# Side-chain replacements in a minibinder against a PilZ domain-containing protein

The starting design is a 90-residue minibinder that lays two helices across strands and loops of its target, a PilZ domain-containing protein from Alphaproteobacteria. All structures and effects on binding here are computed, so they are plausible estimates rather than measurements.

Target sequence: MSIAHVCVDEAGSSRVDEKRKHPRTEVNEPGYVSSGGSVMHCTIVNISPEGAAIEVENPAFVPHRFRLVMARDASVVYECQVIWSKKTRIGVSFVATA

Starting design: NSLKQRRKDRFETKMAKESMEFLKRKLEKIKKAKSIKTLKKHFLILAFNLKSLLNLLSPKVRRKFANRAKRIIEEAEKVVEEKEKELKNQ

Co-folded model of the target and the binder:
């Protein structure tokens, strides 16, 4: 381990940055929030391999765990956990199925 | 292309079937509601999810479920109206 990793405690702050290993791609595409047969439309604002930000009309109806479905290609499904919710915007991380 | 469209239609059909079961379960909760607040909460969830489902489905798949969707919302509206009268009179 290099001295930079040990001696710089800002590495702890940069470890938070390490949780987002890929930049978000701005897409602004229609999608769907689905859980247990419940379905509601959303806009996928941005996306990466690790997560997404979505815009929804009624965020109070969005469960903490849900599937995000791309409207363009419904075979593309992400298992999501809500990380933050602010007004009509929700940030999620993608979780492994199991 | 038509291969992608067929896969999308199959997925949408599966999602619609699951959603119909969800909506039926929500209708049962409306029937069992013991307060106007709970009654309206469950109705709003049912109505919002039905609208979202219909907007999700391609026209071909939507037509397959249109009558079921109409029956569910009409039944829900009828039950809400009846229960509001009952709960108001208590």

On binder helix 1, F11 rests against target V69, A74 and V77, while S19, F22 and R25 meet the target's G36–S38 stretch. On helix 2, I45 and F48 lie against target F61, and N49, S52, L53 and L56 follow the strands carrying target S38–M40 and Y32. Below, residues belong to the binder unless marked as the target's.

## S19Q

S19Q is predicted to be deleterious. The serine on helix 1 hydrogen-bonds to the backbone of target G37, and with glutamine the binder cannot be placed reliably. A glycine lets a helix approach closely, so there may be too little room for a longer side chain. The starting design remains the working design, the best so far and the base for the next replacement.

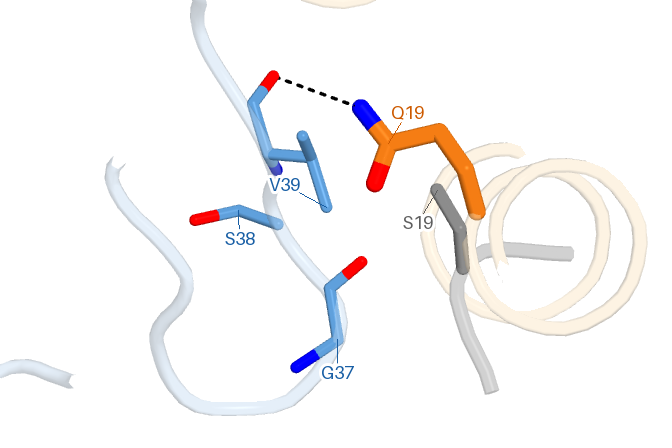
S19Q beside target G37, S38 and V39, with the old side chain gray, the new one orange and target residues blue. These views use one predicted model apiece and draw its polar contacts as dashes; only those that persist from model to model count as bonds in the text.

## I45R

On helix 2, I45R is predicted to be beneficial and enters the working design. Arginine keeps isoleucine's contact with target F61 and adds a hydrogen bond to target S38. Nearby, N49 gains packing against target V39, and S52 reaches target Y32 and the backbone of target H41. A long stem with a charged tip plausibly suits a site that mixes aromatic and polar groups.

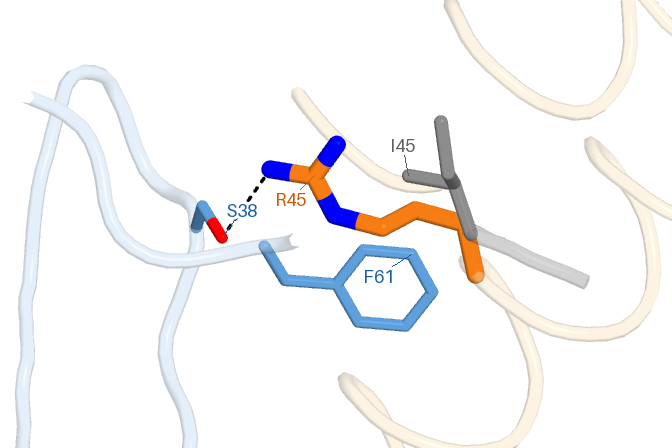
I45R with target S38 and F61.

## N49Y

The prediction for N49Y is strongly deleterious. Asparagine fits against target S38 and V39 and hydrogen-bonds to the latter's backbone, whereas the tyrosine design has no dependable binding pose. The large ring probably cannot reproduce the small amide's close fit to the strand. N49 stays.

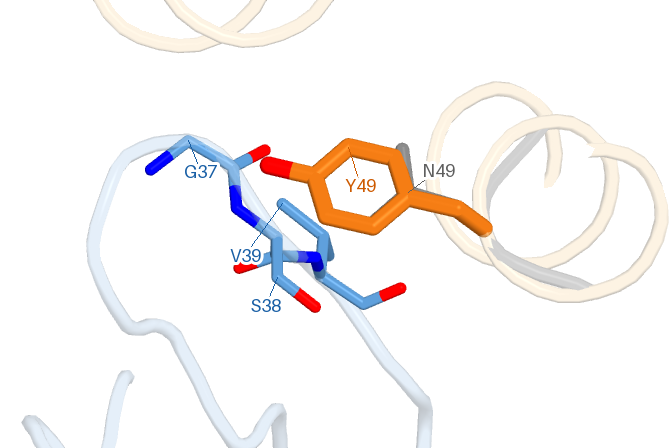
N49Y overlaid on the earlier design's pose, with target G37, S38 and V39.

## K41Y and F48Q

Together, K41Y and F48Q are predicted to be beneficial, and both are kept. K41 has no stable target contact, but tyrosine there lies against target F61. Further along helix 2, F48 packs against target N58 and F61, while glutamine only grazes these and target V39. The binder's aromatic contact thus moves two helical turns, perhaps to a better angle, though neither replacement can be credited alone.

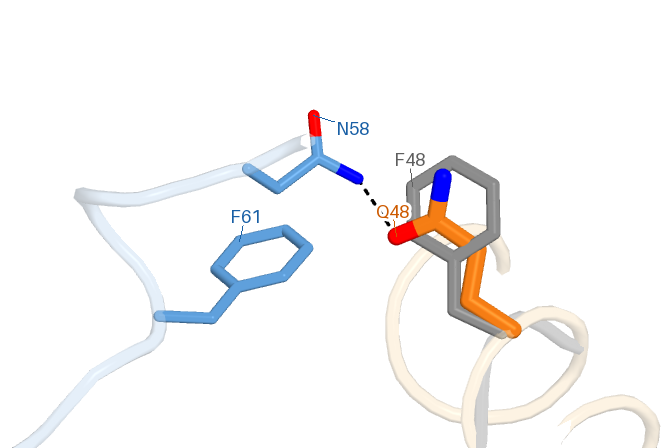
F48Q with target N58 and F61.

## F11I and N55Q

The pair F11I and N55Q is predicted to be beneficial and is carried forward. F11 contacts target A74, S75 and V77, and the smaller isoleucine retains only target S75. M15 also loses its packing against target V69. Position 55 just brushes target Y32 with either amide. These thinner contacts do not explain the gain.

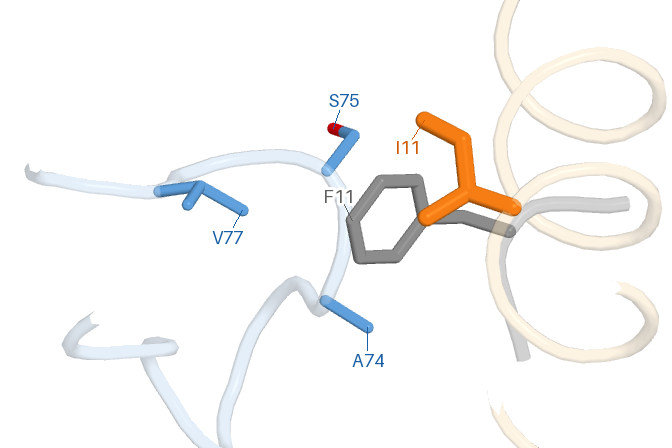
F11I with target A74, S75 and V77.

## M15I and S19A

Combining M15I with S19A is predicted to be beneficial, so both join the working design. M15 lightly touches target S34 and V69, and isoleucine extends that light contact to target V39 and R67. Alanine trades serine's hydrogen bond for packing against target G37, consistent with a preference for a small residue here.

Elsewhere, K8 gains contact with target A74, I11 meets target V77, and N49 hydrogen-bonds to the backbone of target G37. R45 loses its bond to target S38, and S52 leaves target Y32. The benefit could come from either replacement or their joint effect on the fit.

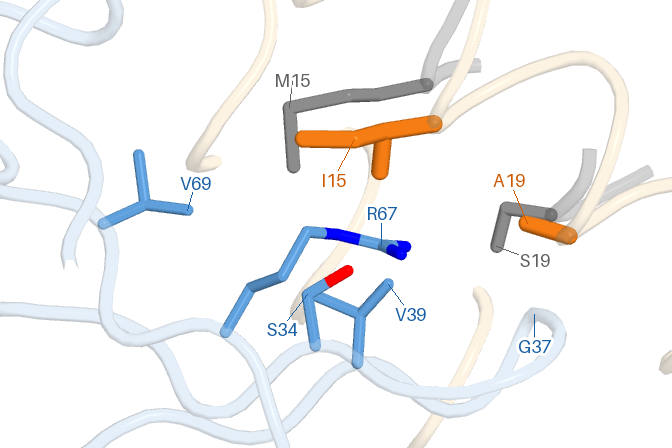
M15I and S19A with target S34, G37, V39, R67 and V69.

## E18T

E18T is predicted to be strongly deleterious and is dropped. The glutamate on helix 1 forms a salt bridge with target R67, and with threonine no reliable complex emerges. Threonine is short and uncharged, so loss of the ion pair is the likely cause.

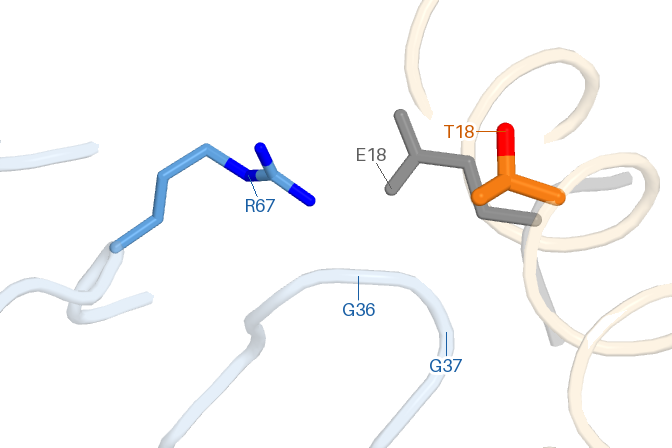
E18T overlaid on the earlier design's pose, with target G36, G37 and R67.

## K4R and K8L

A strongly deleterious effect is predicted for K4R with K8L. K4 has no steady partner, K8 leans on target A74, and the altered binder's placement is uncertain. Branched leucine may suit that loop less well than flexible lysine, but the two effects cannot be separated. Both lysines stay.

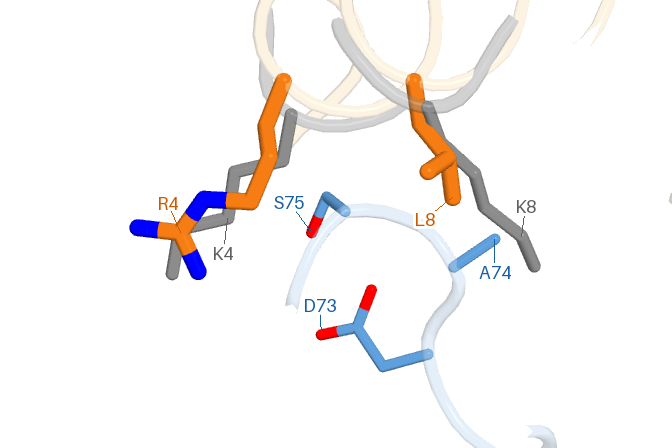
K8L and K4R overlaid on the earlier design's pose, with target D73, A74 and S75.

## K24E and I36L

K24E with I36L is predicted to be neutral. Neither position, on helices 1 and 2 respectively, makes lasting contact with the target before or after, which probably explains why even a charge reversal matters little. The working design is unchanged.

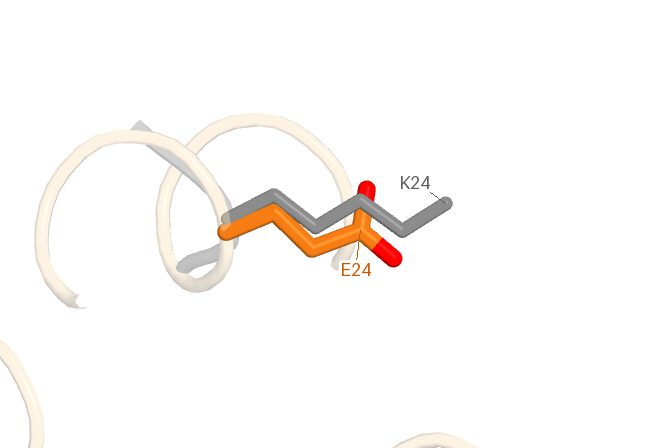
K24E, with no target residue near enough to draw.

## R7K and L56P

Pairing R7K with L56P is predicted to be severely deleterious, and neither is kept. R7 rests on target S75 and L56 on target Y32, while the new design finds no trustworthy pose. Proline is a natural suspect, since it disrupts helical hydrogen bonding and removes leucine's reach, but R7K may contribute.

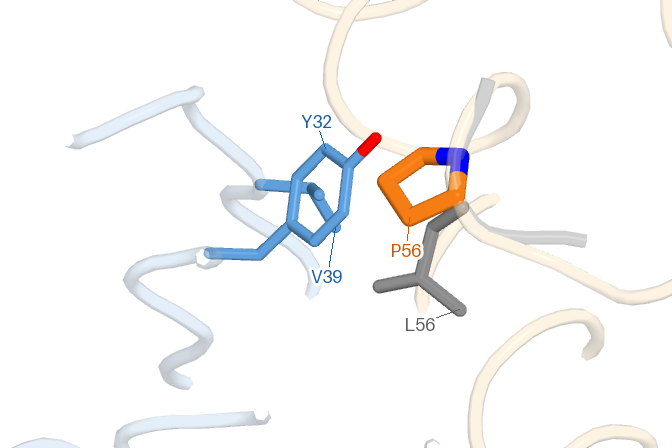
L56P overlaid on the earlier design's pose, with target Y32 and V39.

## E18H

For E18H, the prediction is strongly deleterious. Histidine lacks the negative charge that pairs glutamate with target R67, and the binder's position becomes uncertain. Taken with threonine, this suggests that polarity alone is insufficient here. E18 is retained.

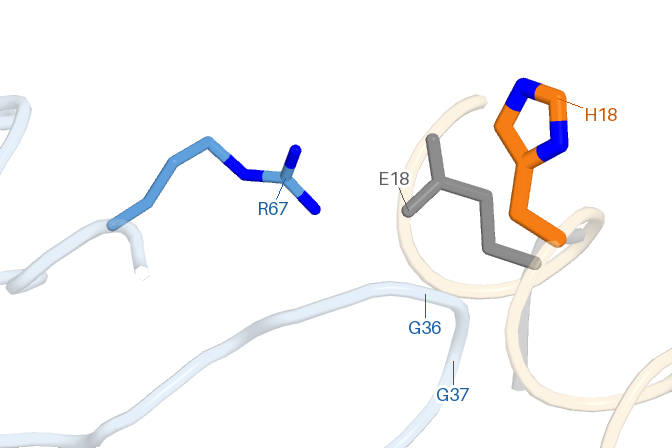
E18H overlaid on the earlier design's pose, with target G36, G37 and R67.

## I15Y

I15Y is predicted to be strongly deleterious and is set aside. Tyrosine packs against target V69 in place of isoleucine's light, scattered contacts. Helix 1 then loses the contacts of K8 and E12 with target A74, and of I11 with target V77. On helix 2, L44, N49 and S52 gain contacts with target F61, V39 and H41, respectively. The bulky ring may prop helix 1 away from the target, at a cost those gains do not repay.

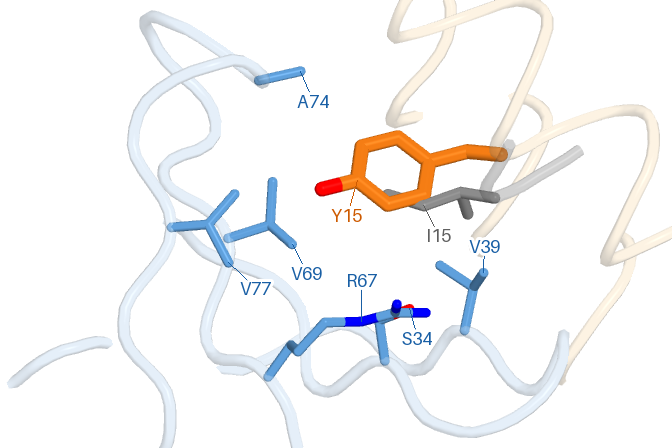
I15Y with target S34, V39, R67, V69, A74 and V77.

## R7E and E18H

R7E together with E18H is predicted to be severely deleterious. The pair reverses the charge beside target S75 and removes the acidic partner of target R67, leaving no credible pose. E18H alone already does similar damage, so this says little about R7E. Neither is adopted.

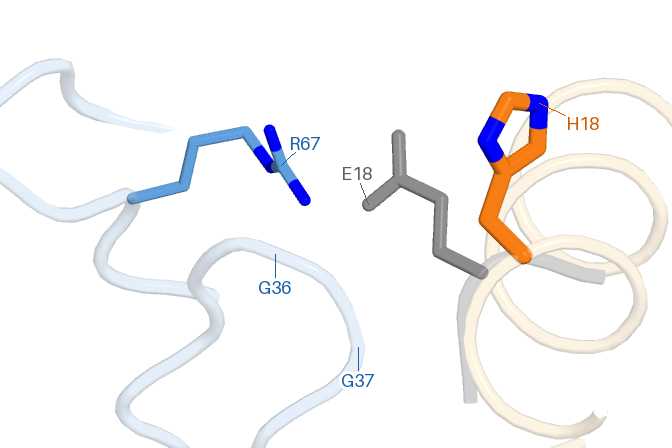
E18H from the paired replacement, overlaid on the earlier design's pose with target G36, G37 and R67.

## L53V

The predicted effect of L53V is neutral. Leucine on helix 2 only skims target V39 and valine packs against it, but A19 loses contact with target G37. The gain and loss may offset each other. The working design keeps L53.

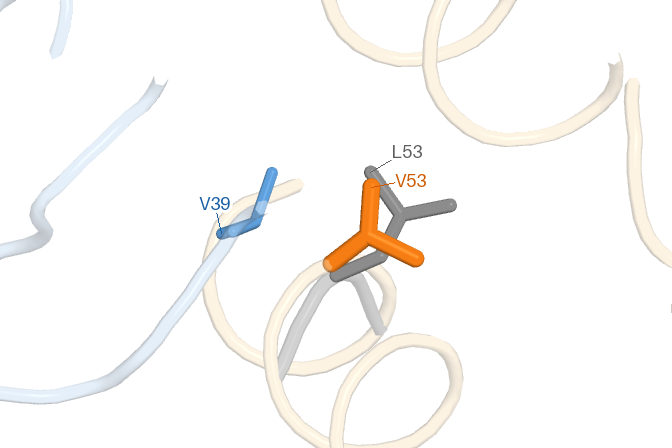
L53V with target V39.

## R45I

The reversion R45I is predicted to be deleterious, so arginine stays. Both side chains contact target F61. With isoleucine, however, A19 and N49 lose their contacts with target G37, and N49 hydrogen-bonds to target S38 instead. Arginine's own bond to target S38 is already absent from the working design, so its advantage may lie in how it seats the binder.

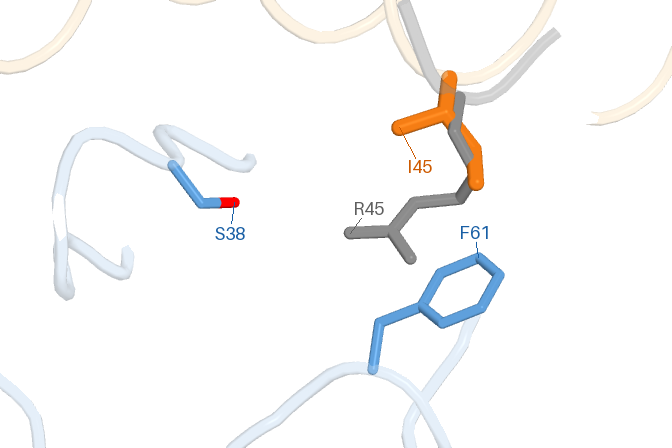
R45I with target S38 and F61.

## I15V and L56M

I15V plus L56M is predicted to be strongly deleterious, and both are discarded. I15 sits lightly among target S34, V39, R67 and V69, and L56 lies against target Y32. Although both replacements remain hydrophobic, the resulting complex cannot be modelled with confidence. Exact shape may matter at one or both sites.

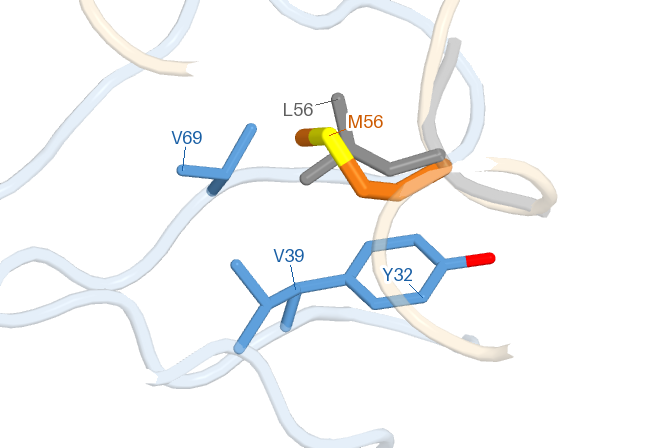
L56M overlaid on the earlier design's pose, with target Y32, V39 and V69.

## F11I, M15I, S19A, K41Y, I45R, F48Q and N55Q together

The best design overall carries these seven replacements. It is predicted to be far better than the starting design, and its interface is modelled with confidence.

Final design: NSLKQRRKDRIETKIAKEAMEFLKRKLEKIKKAKSIKTLKYHFLRLAQNLKSLLQLLSPKVRRKFANRAKRIIEEAEKVVEEKEKELKNQ

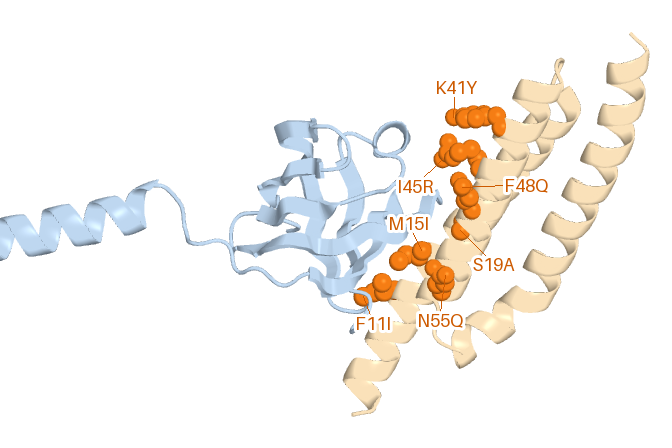
The whole final complex, with the target pale blue, the binder pale orange and side chains that differ from the start as orange spheres.

## What this target wants from a binder

On helix 1, the predictions favor glutamate at 18 to pair with target R67, a small residue at 19 against target G37, and a medium-sized hydrophobic residue such as isoleucine at 15. F22 and R25 hold the target's G36–S38 stretch, while R7, K8, I11 and E12 cover the target loop around A74 and S75.

On helix 2, they favor arginine at 45 beside target F61, along with tyrosine at 41 when paired with glutamine at 48. The compact amide of N49 bonds to the backbone of target G37 and V39, S52 fits against target V39 and M40, and Q55 and L56 meet target Y32.

The predictions argue against removing the charge at 18, returning to isoleucine at 45, or adding bulk at 15, 19 or 49. Replacing R7, K8 or L56 also looks risky, although that evidence comes only from paired replacements.